Changing an antibody Fv against FliT, residue by residue

The target is the flagellar protein FliT from Aeromonadaceae: MTPLDELSELDTRLLAALQQPDSLEPGWLDQQLARRAALLARVIEQAQVSAEQASELVARSRRVKEAAEQTRQWFADRLARMQKGRRSVKAYQNIKRNQE

The starting Fv, with VH and VL each numbered sequentially, is: VH: EVQLQQSGPELVKPGASVKISCKASGYTFTDYNMNWVKQSHGKNLEWIGLIVPVNDNTRYNQKFKGKATLTVDKSSRTAYMELLSLTSEDSAVYYCARFDLVIPGFDVWGAGTTVTVSS VL: DIQMTQTTSSLSASLGDRVTISCRASQDVYKYLHWYQQKPDGTVNLLIFYTSKLASGVPSRFSGSGSGTDYSLTISNLEQEDIATYFCQQAFDSPFTFGGGTKLEIK

Modelled complex:
Amino acid sequence: MTPLDELSELDTRLLAALQQPDSLEPGWLDQQLARRAALLARVIEQAQVSAEQASELVARSRRVKEAAEQTRQWFADRLARMQKGRRSVKAYQNIKRNQE
Amino acid sequence: EVQLQQSGPELVKPGASVKISCKASGYTFTDYNMNWVKQSHGKNLEWIGLIVPVNDNTRYNQKFKGKATLTVDKSSRTAYMELLSLTSEDSAVYYCARFDLVIPGFDVWGAGTTVTVSS
Amino acid sequence: DIQMTQTTSSLSASLGDRVTISCRASQDVYKYLHWYQQKPDGTVNLLIFYTSKLASGVPSRFSGSGSGTDYSLTISNLEQEDIATYFCQQAFDSPFTFGGGTKLEIK
């Protein structure tokens, strides 16, 4: 499997997971983005992509970056709600239950 | 052009079921989830649930569990909602709506499917 | 569930006016608040996402603001095509709930 194929498979899984950000574990996203960066570096090093493939990859990378930034902000906001001391274990459990 | 084309109006009897469709075009179907929204009395909007086409995962508003079933057919780029055990309270306009990963919110809506449950 | 309240159910204004539509959440929604326009023919468009960001193709006379539990949509320089019902929606907690809508008429 080529690095480009591996990157495309990773992006498919990543974009699908970001459609349900409330199902993600803290830290998982950072790990996937680090893996993505390593794969992308290998794709660039091999320099074996067409102009059409490069254009599609740039567009997909922007989508991944934007969705990831919004997901990180969403995690931060959920943490902030929990830290206000008025959040109950019940409210947190309701969030997890409703999103399953 | 991104479009969601919904099936036509349904007139059904109480106790029956109905399956309405939402065909997507102009975008990569598996990159976005599909949401369903009920509009009652021409005004009130209620989120029914969503389906993630790439893995068939679903999430339902608890109010609609047991009433609605969401499925997709990836080969035809079509989402479906089946409504069971229809009553007059199920008479409404039903919308499908795409979730945008970059612009949060339902950025593209179908035109709606009117379901009328006759007495 | 987070309840979304639009206390004004209908609103009448003149062409060129500035109108503000209010939306209140039963708890903090951390700016995960969207606005939709439903035309008389039933067509629904996303206007504003994440409190204040304009969706693609939306005229700059539309703007949104708010934080915490209180949010608003402002339409400046009202035009004939702005005849519609406007809905807010929170997207912080499932189920994603809508306000009851505000019908805008031009007189």

All structures and changes in binding described here are computed predictions, not measurements.

Round 1. VH D31 hydrogen-bonds through its backbone to target Q19. Does VH D31→W send predicted binding up, down, or leave it flat? Up. The tryptophan keeps that bond, adds another from its backbone to target R63, and lies against target L15, R60 and R63. Its broad ring probably covers leucine and arginine surfaces that the short aspartate leaves exposed. This variant becomes the template, the best design so far, on which the next change is made and judged.

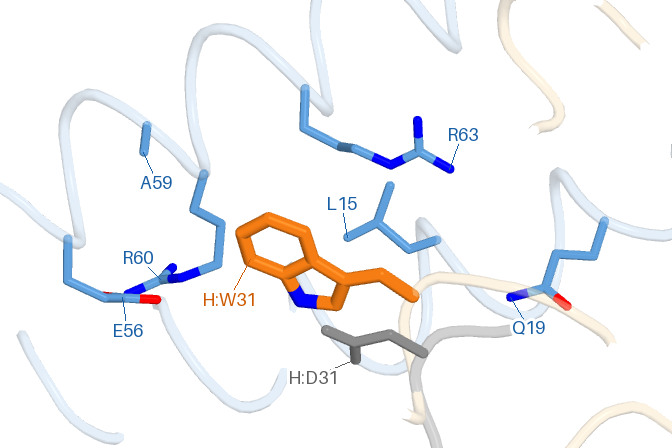
VH D31→W near target L15, Q19, R60 and R63, with the old side chain gray, the new one orange and target residues blue. Throughout, dashed lines are the polar contacts of just the one model drawn; the description keeps to bonds found in a majority of the models.

Round 2. VH R59 forms a salt bridge with target D22. Is VH R59→Y an upgrade? No, it is predicted to be a large downgrade. The Fv can no longer be placed on FliT with confidence, so the tyrosine's contacts are unknown. Removing the positive partner of target D22 is a plausible cause, and the template keeps its arginine.

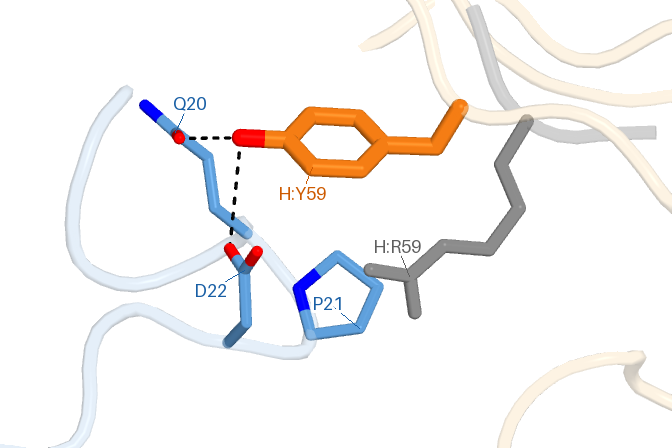
VH R59→Y beside target Q20, P21 and D22.

Round 3. The backbone of VH N33 hydrogen-bonds to target Q19. Before VH N33→F goes on an order sheet, is it expected to hurt binding? Yes, predicted binding suffers badly, and no reliable complex emerges. With the backbone this close to the target, there may be no room for a phenyl ring. The change is dropped.

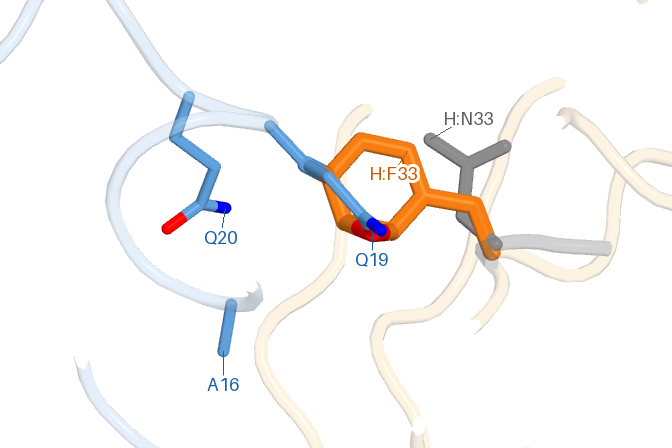
VH N33→F with target A16, Q19 and Q20.

Round 4. VL S94 has no lasting contact with FliT. True or false: relative to the template, VL S94→R would favor binding? True, in the prediction. The arginine forms a salt bridge with target D22, probably because it has the length and charge that serine lacks. Elsewhere, VL Q27 gains a hydrogen bond to target R81, while VH W31 loses its bond to target Q19. VL R94 joins VH W31 in the template.

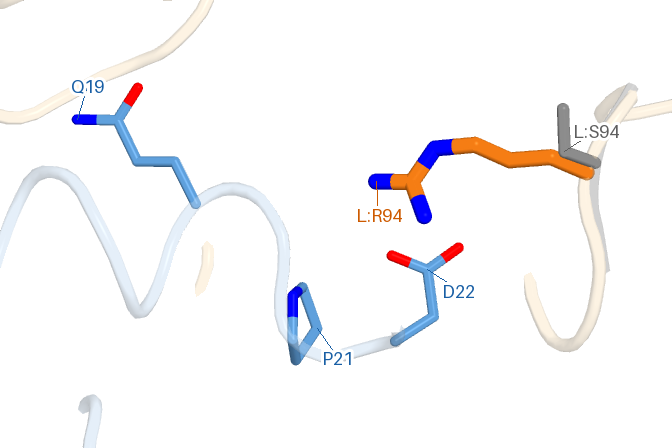
VL S94→R with target Q19, P21 and D22.

Round 5. VL F92 nestles against target W74, D77, R78 and R81, and its backbone hydrogen-bonds to that tryptophan. Up, down, or flat: where does VL F92→Y take predicted binding? Far down. The tyrosine retains only the packing against target R78 and R81. The added hydroxyl may be hard to fit or to bury here, shifting the ring away from its other partners. Phenylalanine stays.

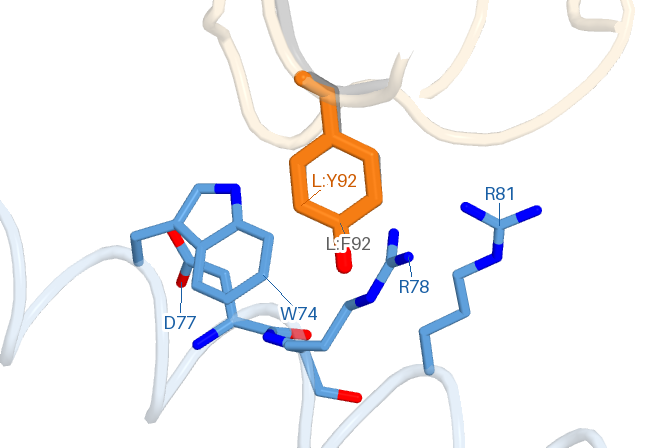
VL F92→Y among target W74, D77, R78 and R81.

Round 6. VL Y32 rests on target W74 and D77, and hydrogen-bonds to target Q70, D77 and the backbone of W74. Would VL Y32→R be an upgrade? No, the computed result is a severe downgrade, with no trustworthy binding arrangement. Arginine could in principle pair with target D77, but its charge apparently cannot replace a ring that both packs and hydrogen-bonds. The template is unchanged.

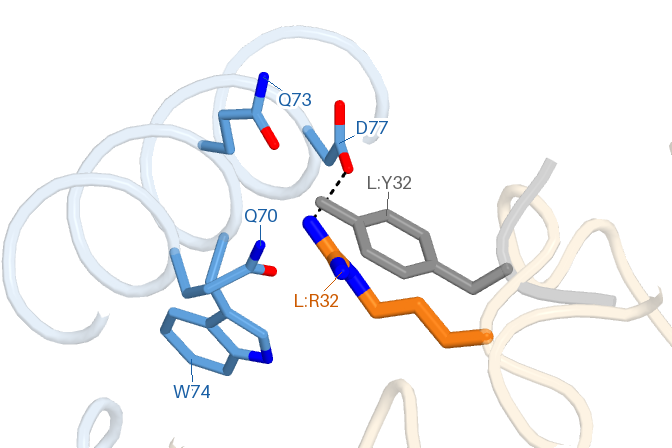
VL Y32→R facing target Q70, Q73, W74 and D77.

Round 7. VL Y32→G removes the same side chain from its place against target Q70, W74 and D77. Does that hurt binding? Yes, modelled binding suffers greatly, and the position of the Fv becomes uncertain. Glycine presumably leaves a gap where the ring sits and may also loosen the loop. The tyrosine is kept.

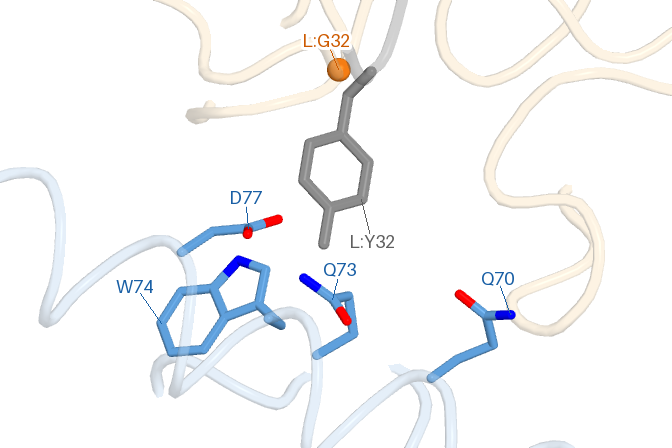
VL Y32→G facing target Q70, Q73, W74 and D77.

Round 8. In the template, VL D28 only grazes target K84. True or false: VL D28→E would favor binding? False; predicted binding is about the same. The longer glutamate makes a salt bridge with target K84, but VL Q27 loses its hydrogen bond to target R81. The effects may cancel, or a charge pair at the watery edge of the interface may be worth little. The change is not carried forward.

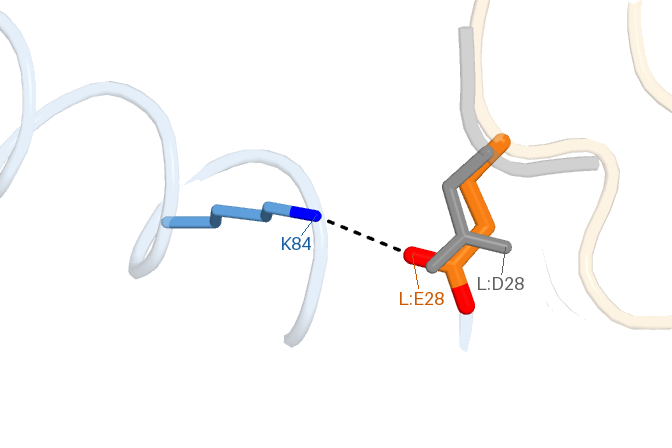
VL D28→E next to target K84.

Round 9. VH V102 leans on target E66. With VH V102→T, is predicted binding up, down, or flat? Flat. Threonine touches target E66 and A67, and elsewhere hydrogen bonds are traded. It branches like valine and is nearly the same size, which suggests that shape matters more than polarity here. The template retains valine.

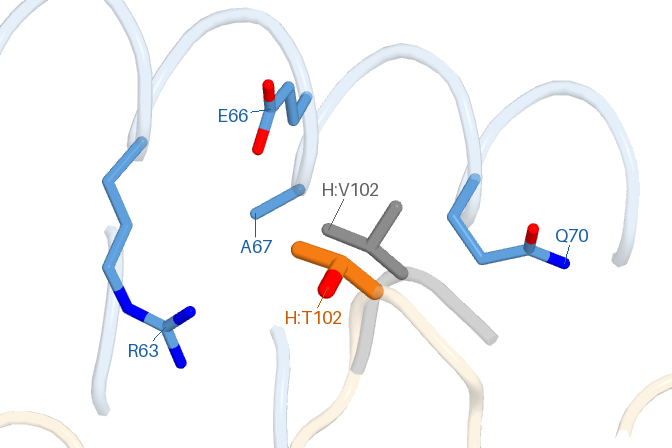
VH V102→T with target R63, E66, A67 and Q70.

Round 10. VH V102→P replaces that same valine against target E66. Is this an upgrade? No, a predicted downgrade. Proline leaves target E66 and merely brushes target Q70. VH I103 now engages that glutamine, while VH P104 and VL Y32 lose their contacts with it. Proline's constrained backbone probably reshapes the loop at its neighbors' expense, and the change is set aside.

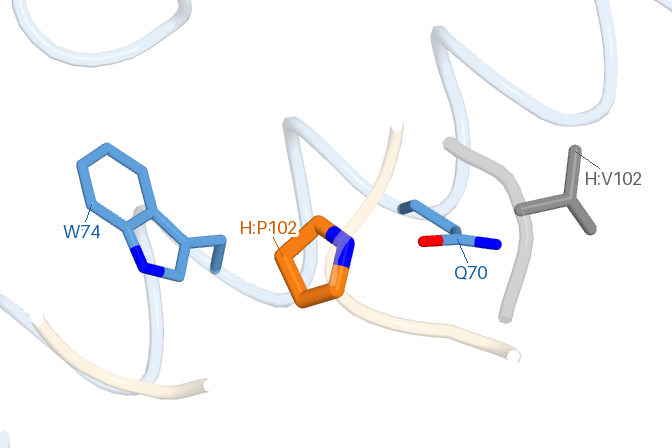
VH V102→P near target Q70 and W74, with the old binder laid onto the new pose.

Round 11. VL Y32→D puts an acid in place of the ring that contacts target Q70, W74 and D77. Should anyone ordering it expect weaker binding? Yes, the prediction is much weaker, and it yields no dependable complex. Repulsion from target D77 could contribute, but arginine and glycine also fare very badly, so loss of the tyrosine is the simpler explanation. The template stands.

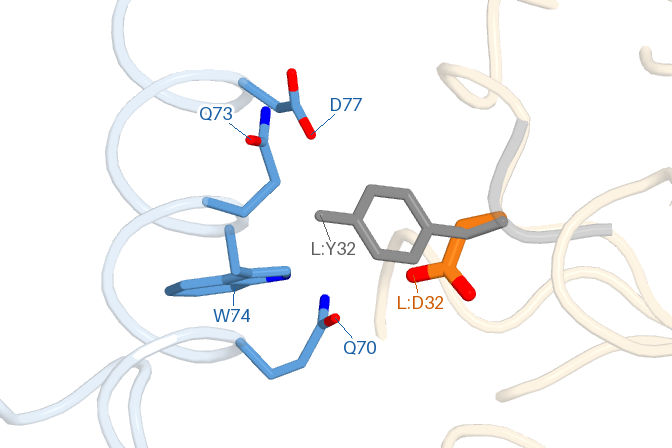
VL Y32→D near target Q70, Q73, W74 and D77, with the variant laid onto the earlier design's pose.

Round 12. On the other chain, VH Y32 lies against target R63. True or false: VH Y32→R would favor binding? False; it is predicted to disfavor it. The new arginine still touches target R63, but brings a positive charge close to another, which likely accounts for the decline. VH N57 also loses a hydrogen bond to target Q20. The tyrosine remains.

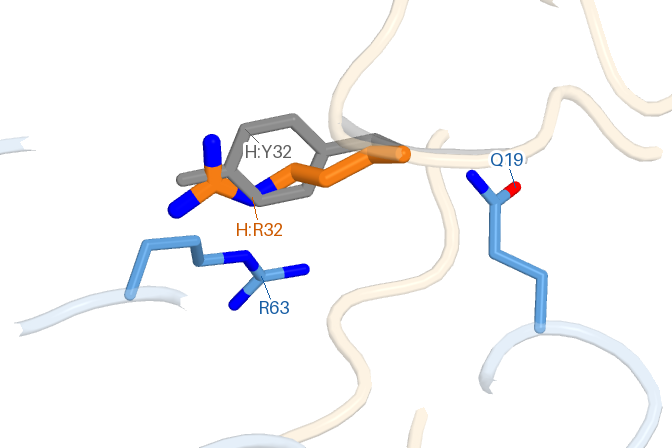
VH Y32→R with target Q19 and R63.

Round 13. VH T58 makes only glancing contact with target Q20. Does VH T58→L move predicted binding up or down, or is it flat? Flat. Leucine hardly reaches target Q20 either, so this position seems too peripheral for the extra hydrophobic surface to be used. Threonine stays in the template.

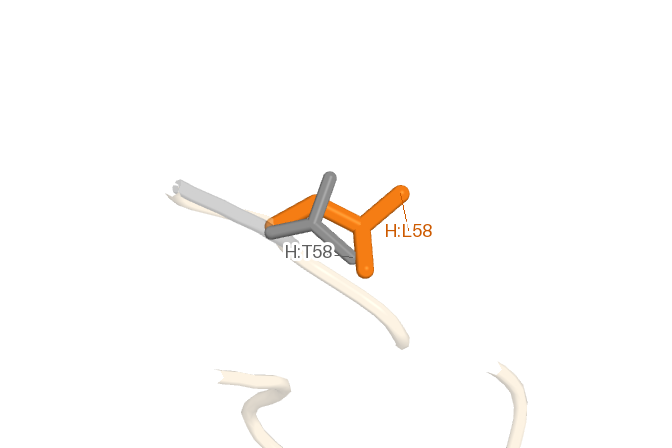
VH T58→L, with the old binder laid onto the new pose and no target residue close enough to draw.

Round 14. VH Y32→L swaps the ring against target R63 for a branched, uncharged side chain. Is it an upgrade? No, it is modelled as a downgrade. Leucine touches target Q19 instead, and VH W31 loses its backbone bond to target R63. Charge repulsion cannot explain this result, so the two changes at this position together suggest that a flat ring suits the target arginine. The template is left as it is.

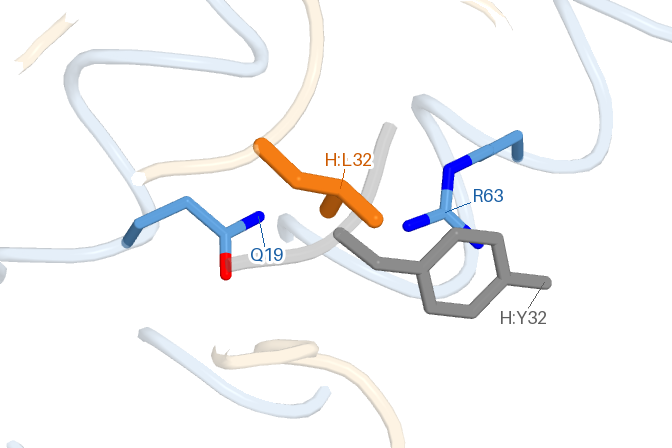
VH Y32→L with target Q19 and R63.

Round 15. VH N33 sits against target Q19 and bonds to it through its own backbone. Before VH N33→S is ordered, does it look likely to hurt binding? No, it is predicted to help a great deal. Serine keeps both contacts and adds a side-chain hydrogen bond to target Q19. VH Y32 gains a hydrogen bond to target R63 and VH L101 meets target L15, although VH T30 and VH W31 lose backbone bonds. A small polar residue probably lets the target glutamine settle more snugly, which also fits the poor result with phenylalanine. VH S33 enters the template.

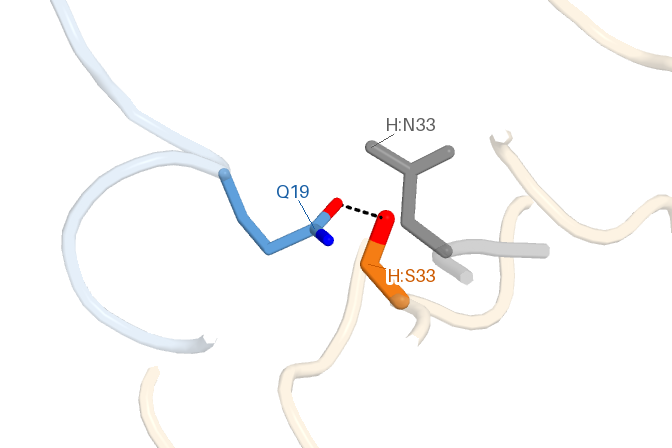
VH N33→S beside target Q19.

Round 16. In the new template, VL F92 still contacts target W74, D77, R78 and R81. True or false: in this setting, VL F92→Y would favor binding? False; predicted binding falls, though less steeply than in round 5. The backbone bond to target W74 survives this time, but packing against target W74 and D77 is lost again. The repeat points to a poor fit for the hydroxyl, and phenylalanine is retained.

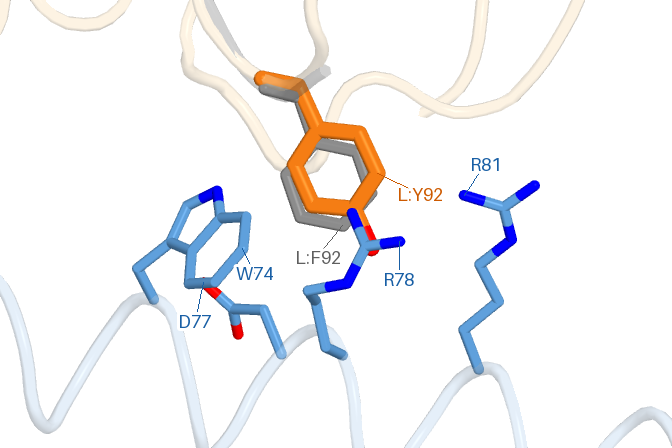
VL F92→Y among target W74, D77, R78 and R81.

Round 17. VL Y30 lies across target D77 and R81. Up, down, or flat: what does VL Y30→F do to predicted binding? Flat. Phenylalanine keeps both contacts and also touches target A80, while VH S33 loses its backbone bond to target Q19. The ring appears to do the work here, with little need for the hydroxyl. The change is not adopted.

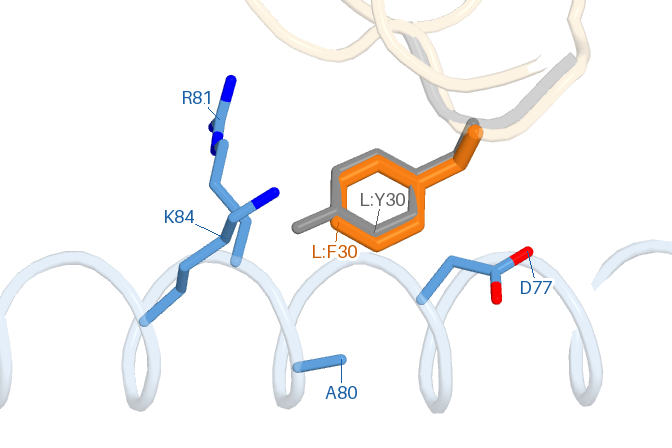
VL Y30→F with target D77, A80, R81 and K84.

The best design is the template from round 15, carrying VH D31→W, VH N33→S and VL S94→R, and it is predicted to bind far better than the start, with a confidently modelled interface: VH: EVQLQQSGPELVKPGASVKISCKASGYTFTWYSMNWVKQSHGKNLEWIGLIVPVNDNTRYNQKFKGKATLTVDKSSRTAYMELLSLTSEDSAVYYCARFDLVIPGFDVWGAGTTVTVSS VL: DIQMTQTTSSLSASLGDRVTISCRASQDVYKYLHWYQQKPDGTVNLLIFYTSKLASGVPSRFSGSGSGTDYSLTISNLEQEDIATYFCQQAFDRPFTFGGGTKLEIK

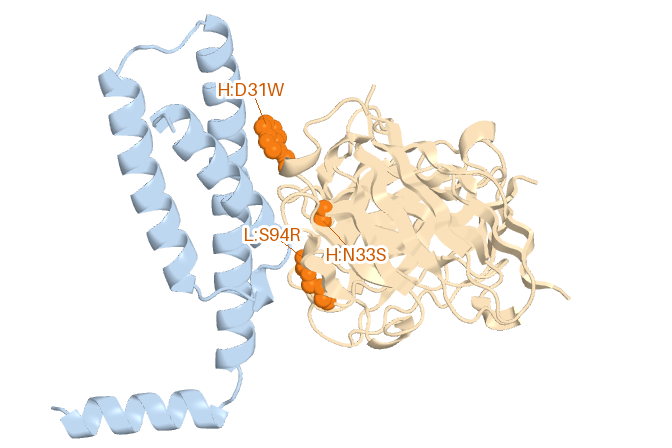
The whole final complex, with the target pale blue, the binder pale orange and the side chains that differ from the start as orange spheres.

What, then, does FliT want from a binder? Around target L15, Q19, R60 and R63, the predictions favor a large aromatic residue at VH 31, tyrosine at VH 32 and a small hydrogen-bonding residue at VH 33. Nearby, VH L101 supplies hydrophobic packing and VH D100 pairs with target R63, though no round tests either. Along the target helix from Q70 to R81, the predictions favor tyrosine at VL 32 and phenylalanine at VL 92, while either ring serves at VL 30.

They also favor arginine at VH 59 and VL 94, near target D22. In the final complex VH R59 holds the salt bridge and VL R94 bonds to the backbone of target Q19, so the latter's value may lie in reach as well as charge.

The changes to avoid, on these predictions, are a bulky ring at VH 33, proline at VH 102, tyrosine at VH 59 or VL 92, and loss of the ring at position 32 of either chain. The swaps tried at VL 28 and VH 58, like threonine at VH 102, make little difference, even where they add a contact.